# Antibody recognition of ubiquitin-related modifier 1

Target, ubiquitin-related modifier 1 (residues unprefixed): MSGLVSVKVEFSGGLELLFDNQRSHRVSVPSHVSTSGKKTLNNNEGTDAGEGRPADLAHLILWLRDNLLKEREELFVENGTVRPGILVLVNDTDWELEGEGDYQLRDGDDIVFISTLHGG

Starting Fv (heavy chain H: and light chain L:, each numbered sequentially): VH: EVQLVESGAEVKKPGSSVKVSCKASGGSSEIYAYSWVRQAPGQGLEWMGRIIHTYDVTRYAQKFQGRVTITADESTSTAYMELSSLRSEDTAVYYCARYGLNLFDVESNYWGQGTTVTVSS VL: QSALTQPASVSGSLGQSVTISCTGTSSDGGTDSPVSWYQQHPGKAPNLMIYDTTRPSGVSNRFSGSKSGNTASLTISGLQAEDEADYYCSSITSKNVQVFGGGTKLTVL

The two are predicted to dock like this:
């Protein structure tokens, strides 16, 4: 296919302030991601670096950090995933029910990140 | 200023259920979370769960998973916590807390007065 | 089971400083996330004193929070009689559940 997957991303609970105070984003990411890149340097671009893996929600989180996040990345990402206290919804469903970071992105997905760090 | 008022004290028998309400008066129209925290006599604080009503998303402590249901009614600014299959060790004061979802603002953190639930045979 | 370990009690004299520790474990997400501190007087609801290192505007500047490695600390300077209370630390696990430490009773001598 085209090699891109488009999703809608929303930030809430103050997270939008880390993204230029923009709540909603339409994001296109590669539909497949490389497996770290070190093996992609063989002479023929061999099968080892072929299509890579299908893009998942964990990849999207890091893509957002690397491409859209403007400041204070420690408030969004920790240990390669969302910081504890950030809830993630996939099409209005808690990502805990969808495989969390292993959820494979689908074109038209609706992803919401909600900070809840002020909980009592 | 926001005030959280919880429902009155309850005496329950083992095996029954209790539903505690928490009504917020005052405050802004922002997105809120409600948390429920209990405290058995002479014991520490124990978090039970949380709801963010705007997104209808909940999270429960594993200890209470399957026994607790937290809901909110936006039209009345009221959160509810229902605990089923009550046991004597569920005797505690049950607190609600509400906080506005603002990563950079720690001022919107309010607690109810607590609801005493006594479970006795 | 609490993932956050606090001393059961601490004491200090009027005007002194005390520090209450809160140590997490790696298995429960410990101090990798922000640690909050709550004060609770007998018969009253808890009150948020510190979120991470930020103090709400209504809380005395005698209260400060810090973190080093897996241990967060609440420091209370210039102890006053009304500081005598129970103090709880709290954090969020990687499963987005909140946990409380076991609590520390502060006695002001």

All structures and binding outcomes here were predicted by computation, and none was measured.

## Trial 1. H:N109E and L:Q98R

H:N109 in CDR-H3 and L:Q98 in CDR-L3 both only grazed G119 and G120, at the end of the target's C-terminal tail. The double variant behaved in the model as an improved binder and became the current lead.

H:E109 remained peripheral, whereas L:R98 lay against both glycines and hydrogen-bonded to the backbone of T116, L117 and G119. Arginine's reach and multiple donors plausibly suited the exposed backbone, although this trial did not separate the two mutations.

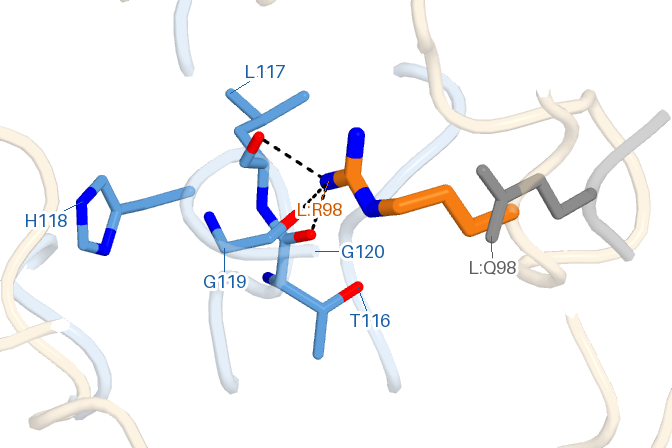
L:Q98R beside target residues T116 to G120, with the old side chain gray, the new one orange and the target blue. These views use one predicted model apiece and draw its polar contacts as dashes; some don't hold up in repeat predictions, and the text doesn't count them.

## Trial 2. H:L103Q

H:L103 in CDR-H3 made a main-chain hydrogen bond with G13 and contacted G14, L18, L75 and L117. With H:L103Q in place, predicted binding was stronger than for the current lead, and the mutation was kept.

Glutamine preserved the main-chain bond, added hydrogen bonds to the G13 backbone and S115, and rested against H118. A neutral, unbranched side chain may have fitted this partly polar site better than leucine.

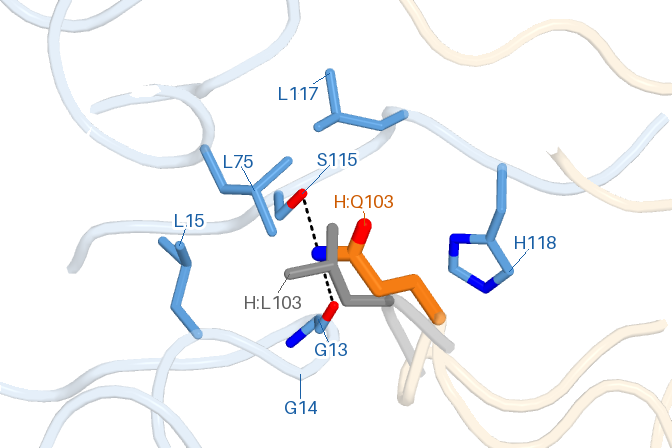
H:L103Q among G13, G14, L75, S115 and H118.

## Trial 3. H:E109S

In the current lead, H:E109 of CDR-H3 lay against G119. The prediction for H:E109S, in short, was likely no change, and glutamate stayed.

Serine made no persistent contact with the target, suggesting that neither the charge nor the contact at this position contributed much.

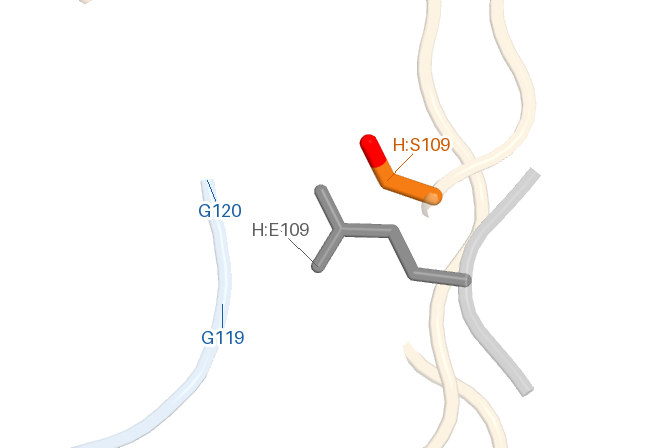
H:E109S near G119 and G120.

## Trial 4. H:Y99Q

H:Y99 in CDR-H3 contacted H118 and G119. What H:Y99Q produced in the model was essentially unaltered binding, so the current lead stood.

Glutamine retained only the G119 contact. The aromatic ring and its contact with H118 therefore appeared dispensable.

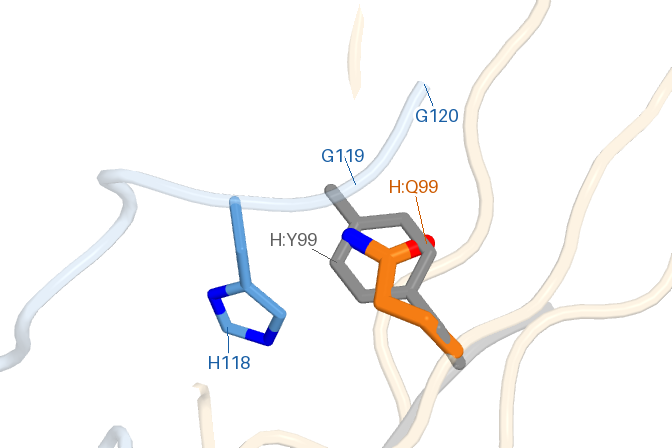
H:Y99Q beside H118, G119 and G120.

## Trial 5. H:N102V

H:N102 in CDR-H3 had only glancing contact with G13, G14, L17 and H118. For H:N102V, the predicted outcome was a loss of affinity, and asparagine was retained.

Valine settled against R23, and the main-chain bond with G13 passed from H:Q103 to H:L101. A β-branched residue may have shifted the loop, which would explain why so lightly engaged a position mattered.

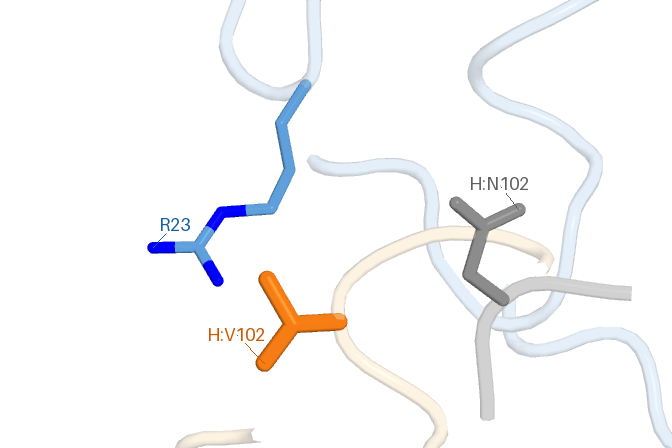
H:N102V near R23, with the old binder superimposed on the new pose.

## Trial 6. H:I52Y and L:Y51H

H:I52 in CDR-H2 brushed I114 and T116, while the framework residue L:Y51 supported L117 and H118. Per the model, the pair probably lowered affinity by a large margin, and neither was kept.

H:Y52 contacted I114, and L:H51 held H118 but not L117. Added bulk at the first site or reduced cover of the tail at the second could have been responsible.

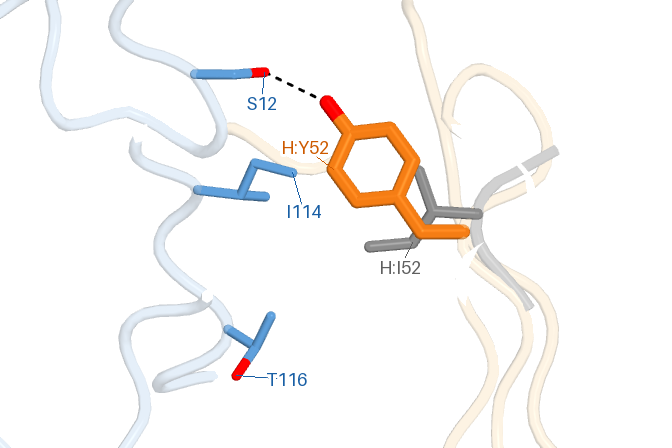
H:I52Y beside S12, I114 and T116.

## Trial 7. H:Q103R

H:Q103 hydrogen-bonded to G13 and S115 and touched H118. Variant H:Q103R behaved in the prediction as a severely compromised binder and was set aside.

Arginine made only marginal contacts, and neighbouring H:F104 came away from L18 and L75. The site probably could not accommodate a long, charged side chain without disturbing the adjacent hydrophobic packing.

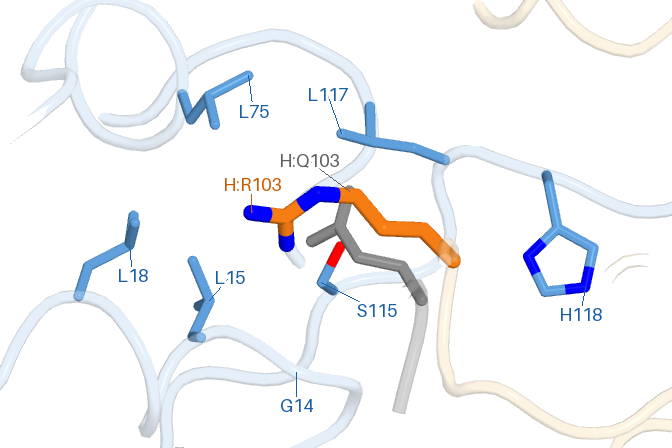
H:Q103R among G14, L18, L75, S115 and H118.

## Trial 8. H:F104Y and L:R98K

H:F104 in CDR-H3 sat against G14, L17, L18 and L75, and L:R98 hydrogen-bonded to the backbone from T116 to G119. With both mutations in place, predicted binding was far weaker than for the current lead, which stood.

Tyrosine found no lasting contact, lysine merely lay against G120, and H:Q103 lost its bonds to G13. A hydroxyl may have been unwelcome among the leucines, and lysine lacks arginine's broad array of donors, but their shares of the loss were unresolved.

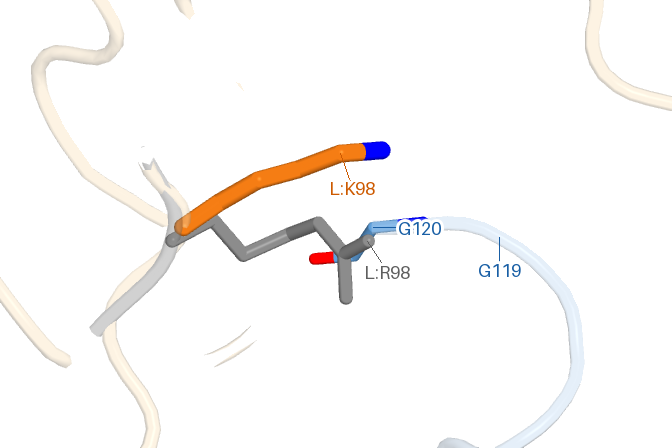
L:R98K near G119 and G120, with the old binder superimposed on the new pose.

## Trial 9. L:D32H

L:D32 in CDR-L1 lay near the similarly charged E78 and made a backbone hydrogen bond to R83. In brief, L:D32H likely brought no change in predicted binding, and it was not adopted.

Histidine contacted E78 and kept the bond to R83. The repulsion it removed had presumably been mild.

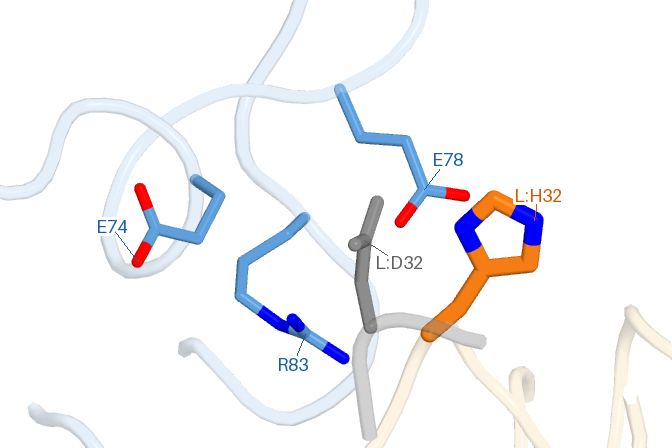
L:D32H beside E74, E78 and R83.

## Trial 10. L:R98S

Besides its hydrogen bonds along the tail, L:R98 lay against H118, G119 and G120. What L:R98S produced was much weaker predicted binding, so arginine stayed.

Serine reached only G119, touching it and bonding to its backbone, and H:G100 lost its bond to H118. The side chain was probably too short to span the tail, and new bonds elsewhere did not compensate.

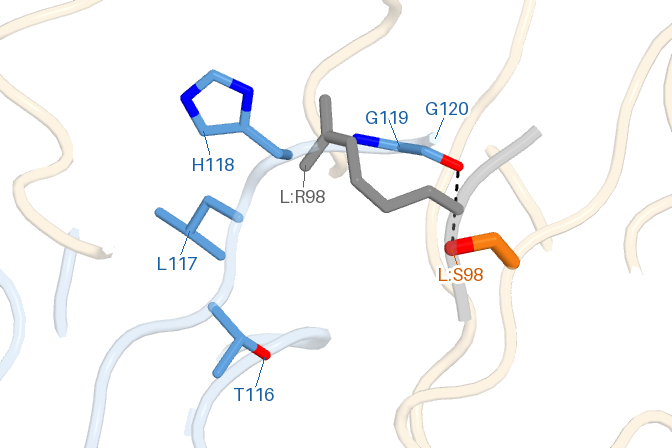
L:R98S alongside T116 to G120.

## Trial 11. L:R98Q

This mutation replaced L:R98, bonded along the backbone from T116 to G119, with the starting glutamine. The predicted outcome for L:R98Q was a loss of affinity, and the current lead was unchanged.

Glutamine held no stable contact, and H:S35 and H:W47 lost their bonds to G120. Because H:E109 was still present, the reversion isolated the arginine and supported it as the main source of the gain in trial 1.

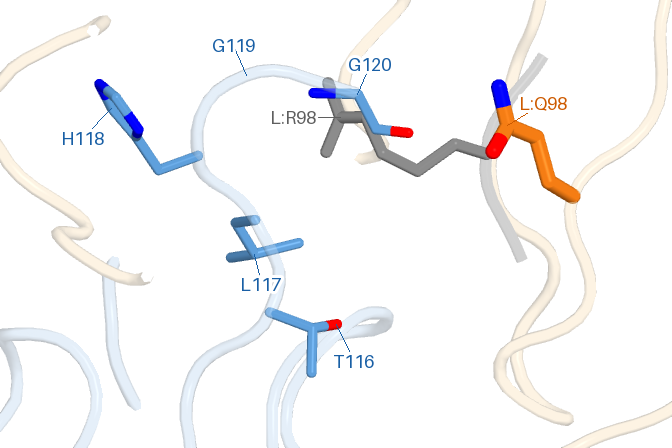
L:R98Q alongside T116 to G120.

## Trial 12. H:G100P and L:R98K

H:G100 in CDR-H3 made a backbone hydrogen bond to H118, within the stretch held by L:R98. According to the model, these mutations probably reduced affinity sharply, and both were dropped.

Proline kept the H118 bond. Lysine touched G120 but bonded only to G119, and H:Q103 lost its side-chain bonds to G13 and S115. Lysine again looked a poor substitute, although it was never tried alone and proline may also have strained the loop.

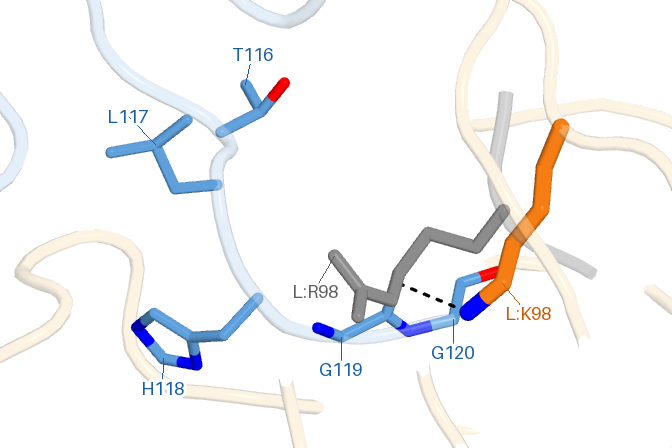
L:R98K alongside T116 to G120.

## Trial 13. H:I52T

H:I52 in CDR-H2 lay at the edge of contact with I114 and T116. Variant H:I52T behaved in the model as a compromised binder and was not carried forward.

Threonine skimmed L87, I114 and T116, while H:L101 lost its bond to H118 and H:F104 its contact with L18. The contacts at the mutated position offered no clear explanation.

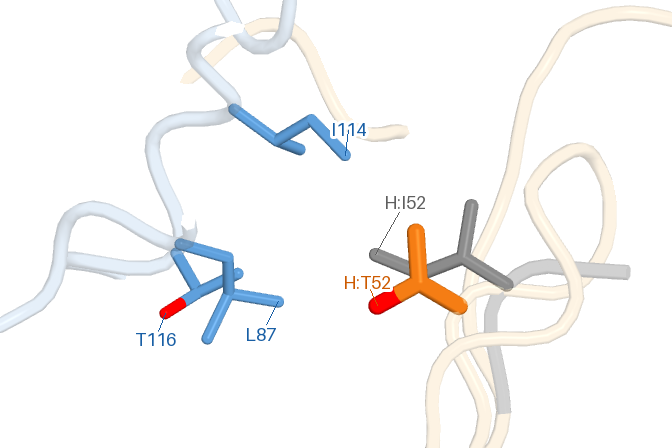
H:I52T beside L87, I114 and T116.

## Trial 14. H:Q103M

H:Q103 rested against H118, with hydrogen bonds to G13 and S115. With H:Q103M in place, modelled binding was stronger, and this variant became the current lead.

Methionine gave up the side-chain hydrogen bonds but kept the main-chain bond with G13, and it nestled among G14, L15, L75, S115 and H118. Taken with leucine, glutamine and arginine, it suggested that a flexible, uncharged, unbranched shape counted for more here than polar bonding.

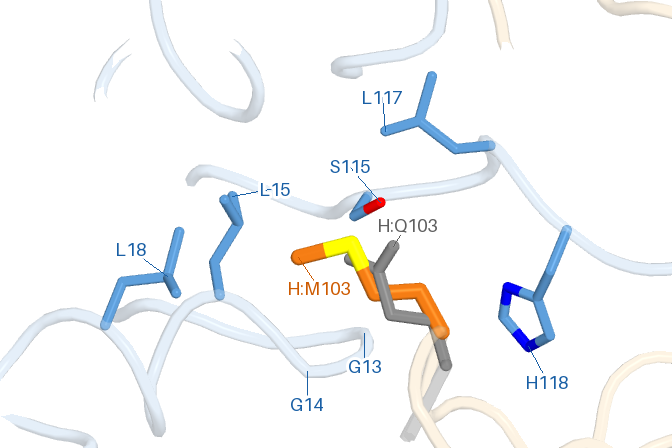
H:Q103M among G13, G14, L15, S115 and H118.

## Trial 15. H:R59Q and H:F104D

H:R59 in CDR-H2 formed a salt bridge with D94, and H:F104 covered G14, L17, L18 and L75. The prediction for the pair, in short, was likely far worse binding, and neither was retained.

H:Q59 touched L87 in place of the salt bridge, and H:D104 only grazed L17. Losing an ion pair and presenting a carboxylate to leucines were both plausible costs, which this trial could not distinguish.

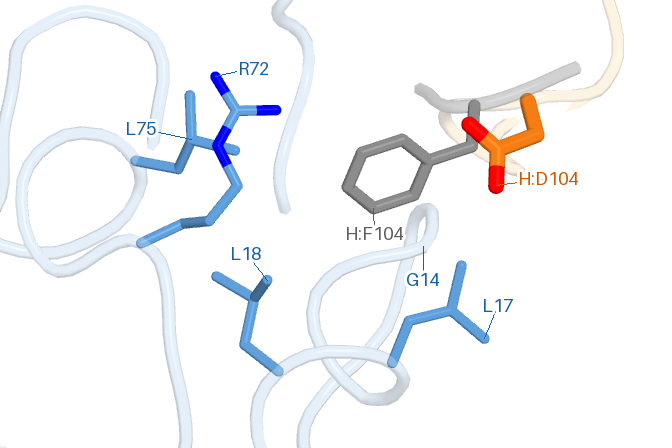
H:F104D near G14, L17, L18, R72 and L75.

## Trial 16. H:Y99K

H:Y99 in CDR-H3 still lay against H118 and G119. What H:Y99K produced was weaker computed binding, so tyrosine remained.

Lysine contacted only G119, as the tolerated glutamine had, while H:N102 lost its bond to H118 and H:M103 its contact with S115. The positive charge thus seemed a likelier cause than the missing ring.

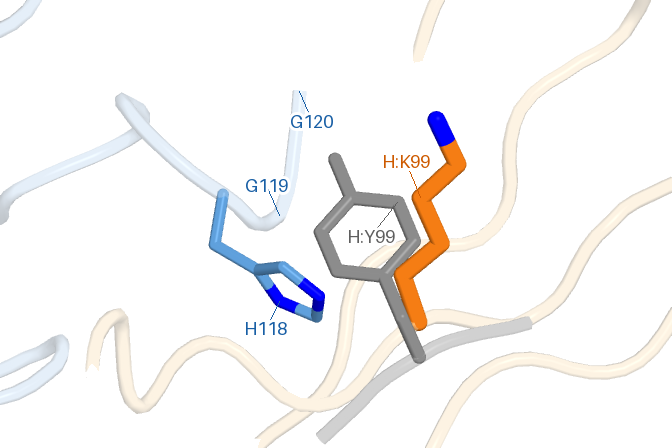
H:Y99K beside H118, G119 and G120.

## The final design and the target's preferences

The best design overall was that of trial 14. It differed from the start by H:L103M, H:N109E and L:Q98R, and its predicted binding was far better.

Final sequence: VH: EVQLVESGAEVKKPGSSVKVSCKASGGSSEIYAYSWVRQAPGQGLEWMGRIIHTYDVTRYAQKFQGRVTITADESTSTAYMELSSLRSEDTAVYYCARYGLNMFDVESEYWGQGTTVTVSS VL: QSALTQPASVSGSLGQSVTISCTGTSSDGGTDSPVSWYQQHPGKAPNLMIYDTTRPSGVSNRFSGSKSGNTASLTISGLQAEDEADYYCSSITSKNVRVFGGGTKLTVL

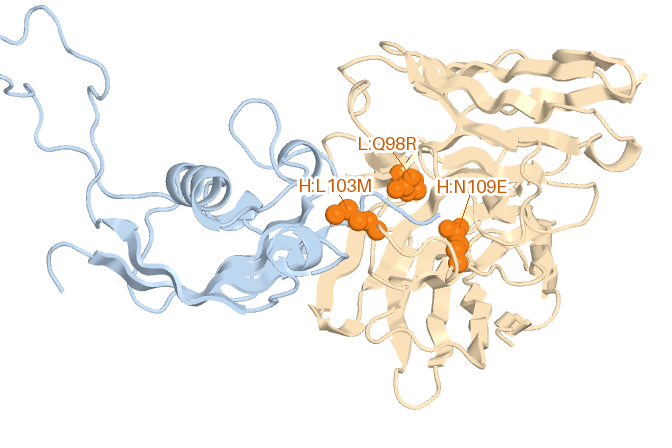
The final complex, with the target pale blue, the binder pale orange and the side chains that differ from the start as orange spheres.

The predictions favored a binder that held the target's C-terminal tail by its backbone and covered the nearby leucines. For the tail they favored L:R98, which outperformed serine and glutamine, while both lysine-containing variants fared badly. Beside G13 they favored a neutral, unbranched residue at H:103, with methionine ahead of glutamine and both ahead of leucine. Over L17, L18 and L75 they favored keeping the nonpolar ring of H:F104, although that evidence came only from paired mutations, as it did for the H:R59 salt bridge and the L:Y51 contact with the tail. H:Y55 and L:N96 also supplied hydrogen bonds and packing, but were never varied.

The model tolerated the neutral replacements tried at H:99 and H:109, and histidine at L:32. It disfavored positive charge at H:99 or H:103, valine in place of H:N102 and threonine in place of H:I52. Those last two residues had scarcely touched the target, so sparse contact did not mark a position as free to change.